Side-chain substitutions in a minibinder for TorD

The target is the molecular chaperone TorD from a Nitrospirota bacterium.

Target sequence: MLLDAFNQDLSQAYKVLSSFYLYGITGDILDELSEEFELSPDMDPSEDIEEDFFNLISSPAAVLPPYESLYATDIAEHGSIKGTIPEDVSRFYADAGLDLAPEMTTIAPDHIGLEMLFVSYLIENNRIDVLRRFFSLHIISWVPHYCDLLKEEAQTAFMKEIGGITKELVLTDFEDLSHG

Starting binder sequence: QRGFYGFYDRDSLGWAIEAARARVEQLERSLRIARRQGDEEAERQIERQLEEAERRLAFLEELARRQ

Backbone model:
Amino acid sequence: MLLDAFNQDLSQAYKVLSSFYLYGITGDILDELSEEFELSPDMDPSEDIEEDFFNLISSPAAVLPPYESLYATDIAEHGSIKGTIPEDVSRFYADAGLDLAPEMTTIAPDHIGLEMLFVSYLIENNRIDVLRRFFSLHIISWVPHYCDLLKEEAQTAFMKEIGGITKELVLTDFEDLSHG
Amino acid sequence: QRGFYGFYDRDSLGWAIEAARARVEQLERSLRIARRQGDEEAERQIERQLEEAERRLAFLEELARRQ
């Protein structure tokens, strides 16, 4: 049962959400979201979605900067992680043989999109033991709360649905990881 | 091929180019929005980031031509 829950489709779900949080609806991301989550692209005008994403997430003055260290409190800082949150997240990436691309100089390692991309990588490569540790330390500690804030602050129905979908995904997967 | 945006495989130049292109596109869209909103400080910050991202992409593309 646990192995069935962590498969190619789940890896793809995290990859598509990662791309959205990193890049908005650039390229074919809107179509990929529709296919993956049955999320209607006609829910709001694409221009309104782009502006909502900019104001909430990607602007230099974003309302909800999407970095774990801004929302996760000190509970894990000294007990379960080594160093700061971005440092511990970077350690997980490095141990897996991954490096942050230099063109992401304004994006810290604890960006929700990067963390979700790493989750996708761990699922795709069947690294469930690492996935369990990373998820408990760096995903569940803040992402559900961040999604609640996103749903509250979003101006488009589309962005509110993204928050709901993301929250449901990570809560379901945390439940599944806890039973394995 | 690995499809990880925002990371690159230590051995994969093609992946790095794809990530750099996505970054340029995102910054171009953000700049358009900042200009429309009249947010001069955001506009200046995004313009600096875009110039840097474009230089990085050009560097990676030149490196790829030498492959």

All structures and effects described here come from computational prediction, and none has been confirmed by experiment.

The first variant, Glu52→Leu, alters a residue in the binder's second helix that only grazes target Thr105. Should the binder carry it, its predicted affinity will hold roughly steady. Leucine finds no lasting partner, probably exchanging one marginal side chain for another, and the starting design remains the current lead.

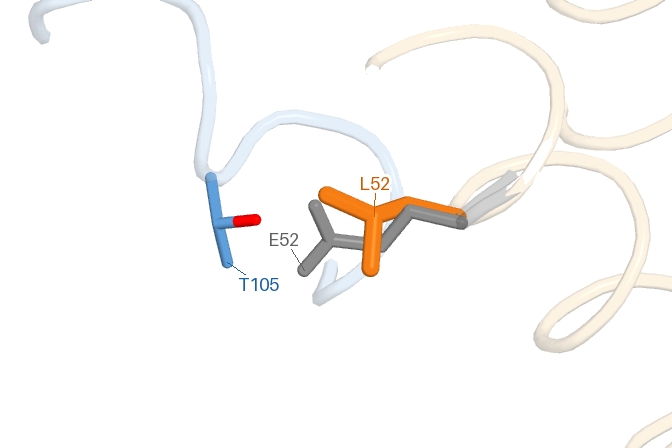
Glu52→Leu near target Thr105, with the old side chain in gray, the new one in orange and target residues in blue. In every panel, a dashed line is a polar contact in that particular model; only those that persist from model to model count as bonds in the text.

Trp15→Glu/Arg23→Tyr/Gln26→Asn changes the first helix, where Trp15 has no stable contact, Arg23 hydrogen-bonds to target Thr106 and Gln26 rests against target Tyr23. Introduced together, these are a predicted improvement for binding, and the variant becomes the current lead. The binder's new Tyr23 keeps the hydrogen bond and also packs against the target's Tyr23, as does Asn26, while Glu15 stays clear. The aromatic pairing may outweigh contacts lost by binder Glu25 and Arg29, but no substitution is tested alone.

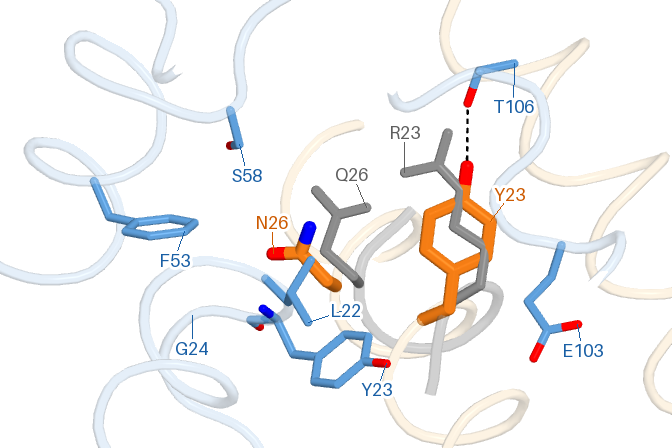
Gln26→Asn and Arg23→Tyr among target residues including Tyr23, Glu103 and Thr106.

Arg36→Phe replaces a first-helix residue that forms a salt bridge with target Glu51. This variant is predicted to associate far less readily than the current lead, and it cannot be placed reliably on the target. A nonpolar ring is plausibly a poor neighbor for a carboxylate, although the bridge comes and goes in other designs and its loss may not be the whole cause.

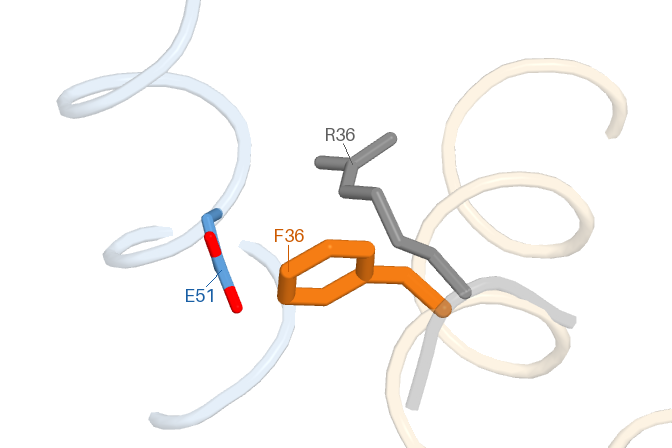
Arg36→Phe beside target Glu51, with the variant superimposed on the earlier design's pose.

Ala22→Leu enlarges a first-helix side chain lying against target Tyr23. With this substitution, predicted affinity rises, and the leucine is carried forward. It keeps the contact and extends to target Thr26, suggesting that alanine left room for more nonpolar packing.

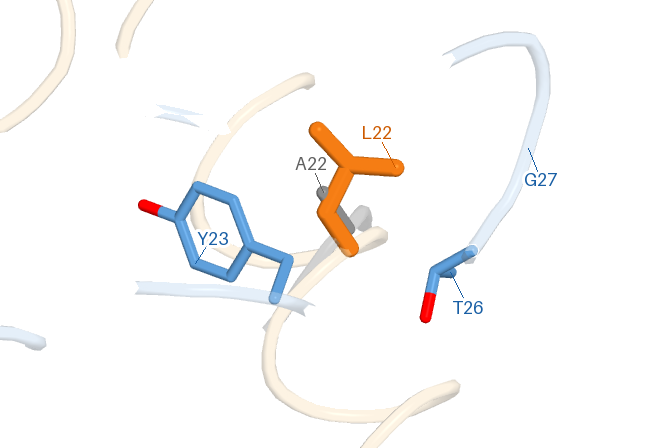
Ala22→Leu with target Tyr23, Thr26 and Gly27.

Arg2→Leu/Phe7→Tyr/Ile33→Lys spans the binder's N-terminal loop and first helix. Arg2 brushes target Tyr121, Phe7 nestles among target Tyr93, Leu98, Leu100 and Leu117, and Ile33 lies on target Glu51 and Phe54. The combination is a large predicted setback and yields no dependable model of the complex. A hydroxyl among leucines or a charge against Phe54 could each be costly, but their effects cannot be separated.

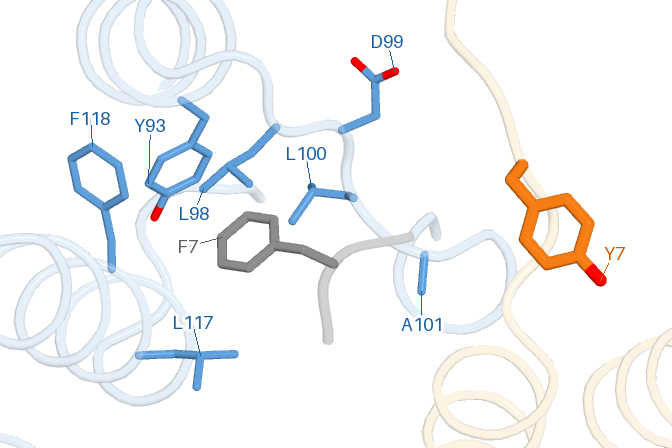
Phe7→Tyr, overlaid on the earlier design's pose, with target residues including Tyr93, Leu98, Leu100 and Leu117.

Gly6→Phe adds a side chain to a loop residue that engages target Ala101 through a hydrogen bond between backbones. The variant is expected to bind more readily and becomes the current lead. The bond survives, and the ring packs against target Leu22, Tyr23, Met104, Ile107 and Leu114, apparently filling a hydrophobic hollow that glycine left empty. Binder Tyr5 and Glu52 also gain contact with target Met104, and binder Gln49 with target Thr106.

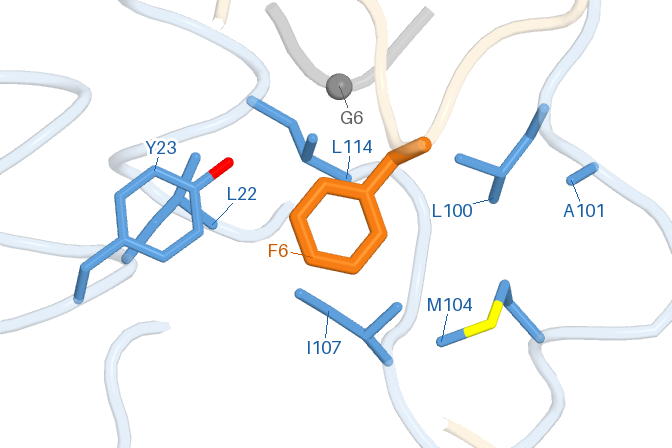
Gly6→Phe amid target Leu22, Tyr23, Ala101, Met104, Ile107 and Leu114.

Arg29→His concerns a first-helix residue that hydrogen-bonds to target Thr26 and both packs and forms a salt bridge with target Glu50. Should the binder carry histidine here, its computed affinity will fall, so arginine stays. Histidine scarcely reaches either partner, probably because it is shorter and mostly uncharged.

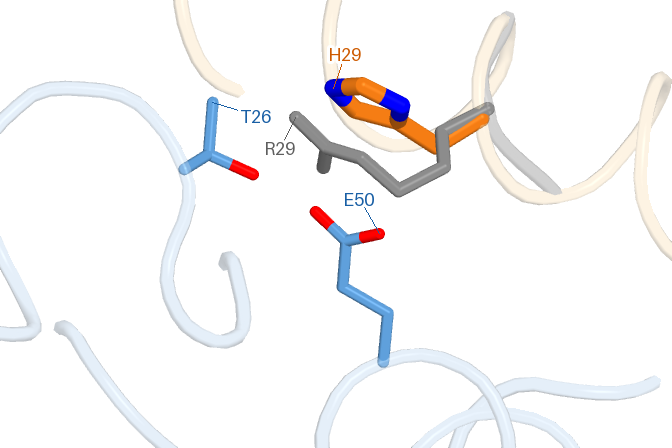
Arg29→His with target Thr26 and Glu50.

Gln1→Met/Glu18→Ala/Gln45→Glu/Arg56→Phe is spread along the binder. Gln1 skims target Lys15, Glu18 has no regular partner, Gln45 lies on target Pro60, and Arg56 packs against target Glu103 and Met104, forming a salt bridge with the former. The set is a predicted improvement and passes into the current lead. Phe56, in the second helix, gives up the bridge but covers target Ala101 as well as Glu103 and Met104. Glu45 stays on Pro60, Met1 grazes target Asp99 and Ala18 remains free. Broader packing at position 56 is a plausible explanation, though the gain belongs to the group.

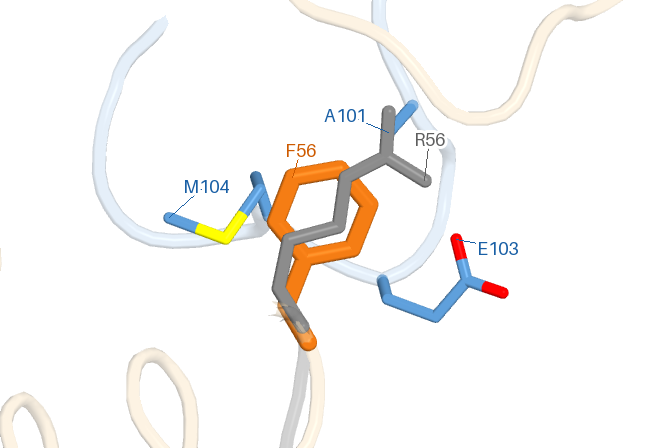
Arg56→Phe against target Ala101, Glu103 and Met104.

In Gly3→Lys/Phe4→Asn/Ser30→Gly, the two loop residues being replaced lightly touch target Asp99 and Ala101, respectively, while helical Ser30 rests on target Phe54. The variant is predicted to associate about as readily as the current lead and is not retained. Lys3 meets target Asp99 and Pro102, and Asn4 meets target Leu98, but Gly30 largely loses Phe54. Small gains and losses may cancel.

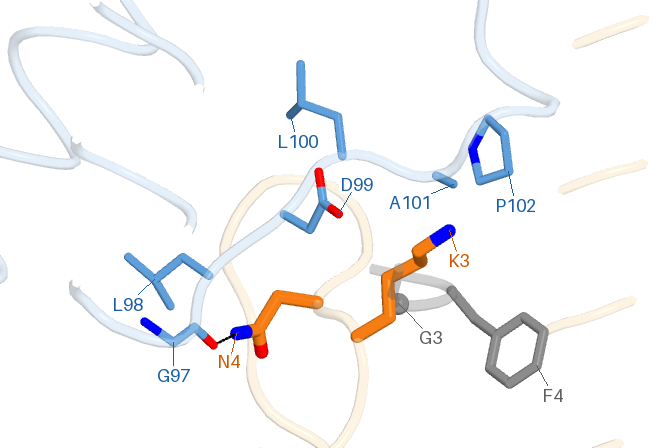
Phe4→Asn and Gly3→Lys along target Gly97 to Pro102, with the old binder superimposed on the new pose.

Arg10→Lys/Arg29→Tyr/Ala42→Leu/Phe56→Glu comes next. Arg10 now lacks a stable partner, Arg29 holds target Thr26 and Glu50, Ala42 sits on target Pro60, and Phe56 covers target Ala101, Glu103 and Met104. With these substitutions, predicted affinity falls, and the current lead stands. Lys10 remains free and Leu42 adds target Phe54, but Tyr29 only packs on Glu50 and Glu56 retains just a glancing contact with Met104. The lost polar bonds at position 29, recalling the histidine variant, and an acid placed near Glu103 may both contribute.

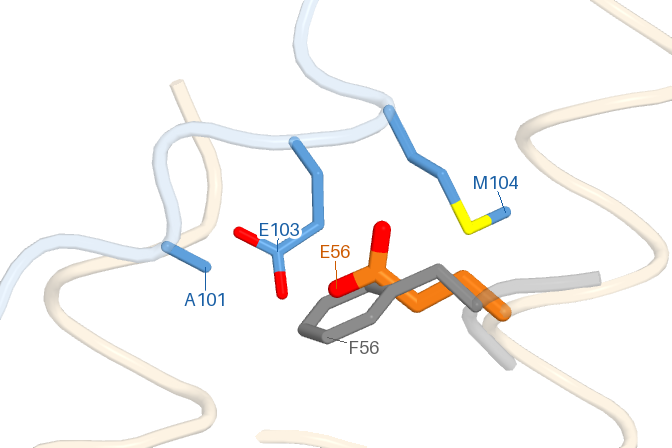
Phe56→Glu near target Ala101, Glu103 and Met104.

Phe59→Tyr modifies a second-helix residue at the fringe of target Glu103. Introduced into this binder, it is a neutral change for predicted binding and is left behind. Tyrosine makes no persistent contact, consistent with a peripheral position.

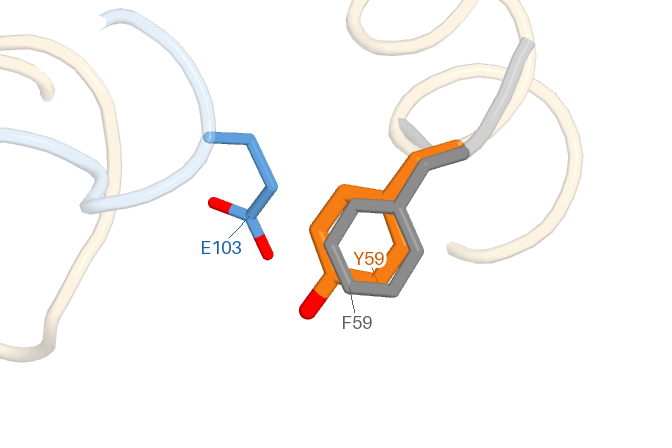
Phe59→Tyr near target Glu103.

Phe6→Trp/Phe7→Glu/Arg10→Glu/Ile46→Val affects both loop phenylalanines. In the current lead, Phe6 touches target Met104 and Ile107, and Phe7 occupies the target's patch of Tyr93, Leu98, Leu100, Leu114 and Leu117. Arg10 is unengaged, and Ile46 spans target Phe54 and Pro60. The variant is expected to bind about as readily, so the lead is unchanged. The loop rearranges: Trp6 packs on target Tyr93, Leu98, Leu117 and Phe118, while Glu7 forms a backbone hydrogen bond with target Asp99. Glu10 stays free, and Val46 keeps only Pro60. Tryptophan seems to stand in for Phe7, suggesting that the patch needs a ring but accepts it from either position.

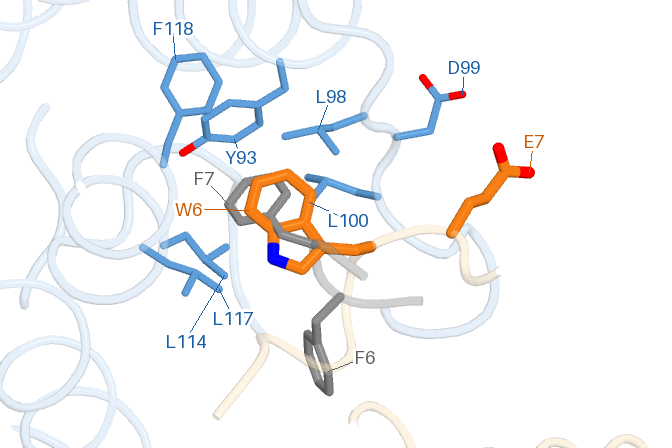
Phe6→Trp and Phe7→Glu with target residues including Tyr93, Leu98, Asp99, Leu117 and Phe118.

Ile46→Val on its own shortens the second-helix side chain that spans target Phe54 and Pro60. Should the binder carry it, its modelled affinity will hardly move, and isoleucine is kept. Valine again touches only Pro60, implying that the reach to Phe54 adds little.

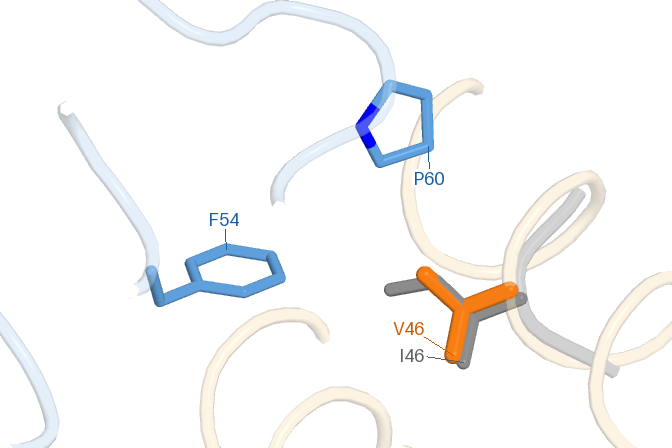
Ile46→Val beside target Phe54 and Pro60.

Tyr5→Pro replaces a loop residue in faint contact with target Ala101. The change is predicted to be neutral and is not adopted. Proline packs against target Leu22 and Leu114, and why this brings no gain is unclear from the contacts.

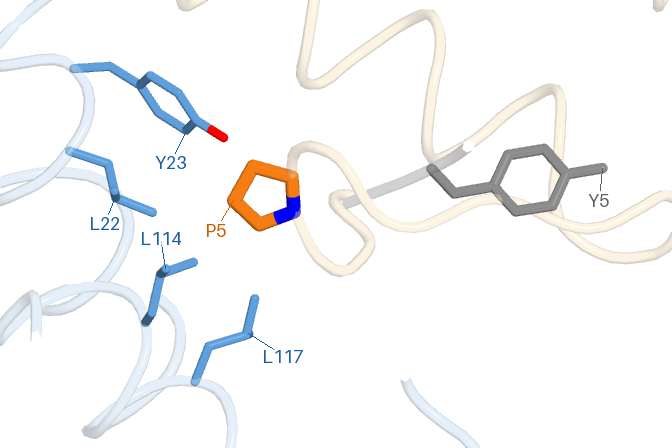
Tyr5→Pro with target Leu22, Tyr23, Leu114 and Leu117, the old binder overlaid on the new pose.

Asn26→Asp puts a charge on a first-helix residue adjoining target Tyr23. The variant is predicted to associate about as readily as the current lead, which keeps asparagine. Aspartate preserves the packing, so shape may matter more than charge here.

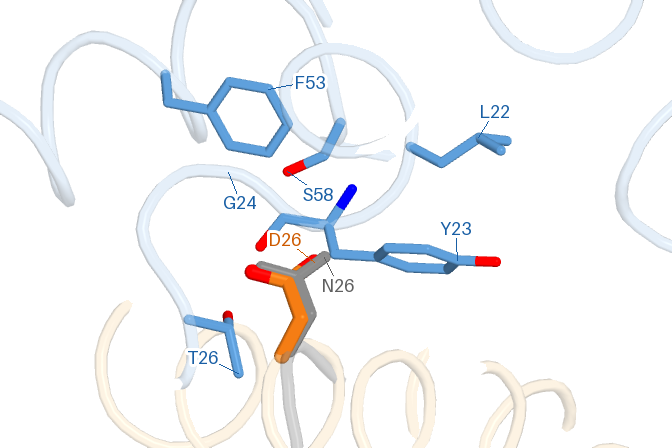
Asn26→Asp among target residues including Tyr23, Thr26 and Phe53.

Ala19→Arg/Ala42→Val/Phe56→Tyr involves both helices. Ala19 grazes target Tyr23, Ala42 rests on target Pro60, and Phe56 covers target Ala101, Glu103 and Met104. With these substitutions, predicted affinity stays about level, and none is carried forward. Arg19 reaches target Leu117, Val42 remains on Pro60, and Tyr56 keeps Ala101 and Met104, suggesting that either ring can serve.

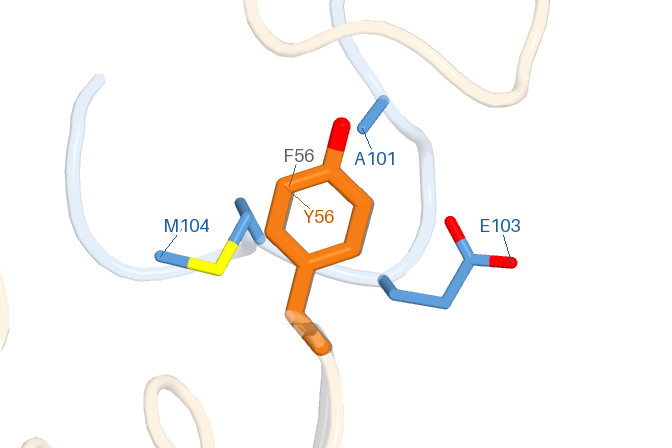
Phe56→Tyr with target Ala101, Glu103 and Met104.

The best design overall carries Gln1→Met/Gly6→Phe/Trp15→Glu/Glu18→Ala/Ala22→Leu/Arg23→Tyr/Gln26→Asn/Gln45→Glu/Arg56→Phe. It is predicted to bind far better than the starting design, and its interface is modelled with confidence.

Final binder sequence: MRGFYFFYDRDSLGEAIAAARLYVENLERSLRIARRQGDEEAEREIERQLEEAERFLAFLEELARRQ

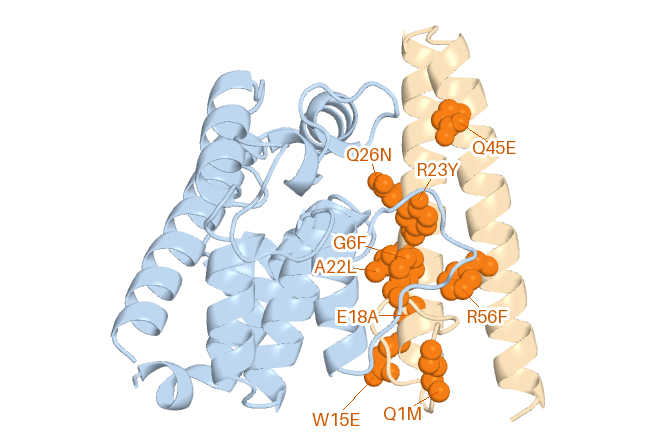
The whole final complex, with the target in pale blue, the binder in pale orange and side chains that differ from the start as orange spheres.

Against this target, the predictions favor aromatic residues in the binder's loop: Phe6 by target Met104 and Ile107, and Phe7 in the patch around target Tyr93 and Leu117. They favor leucine at binder position 22, beside target Tyr23 and Thr26, and, on evidence from grouped substitutions, tyrosine at 23 and a ring at 56 near target Met104. The target's Glu50 and Glu51 appear to want long, positive side chains at binder positions 29 and 36. Binder Ile33 on target Phe54, Gln37 bonded to target Glu51 and Asn55, and Glu52, now bonded to target Thr105 and Thr106, also support the modelled interface, while positions 5, 26, 46 and 59 tolerate the alternatives tried. The predictions argue against replacing Arg29 or Arg36 with a ring and, less certainly, against an acid at 56, a lysine at 33, or a polar group at 7 unless a neighbor takes over the hydrophobic patch.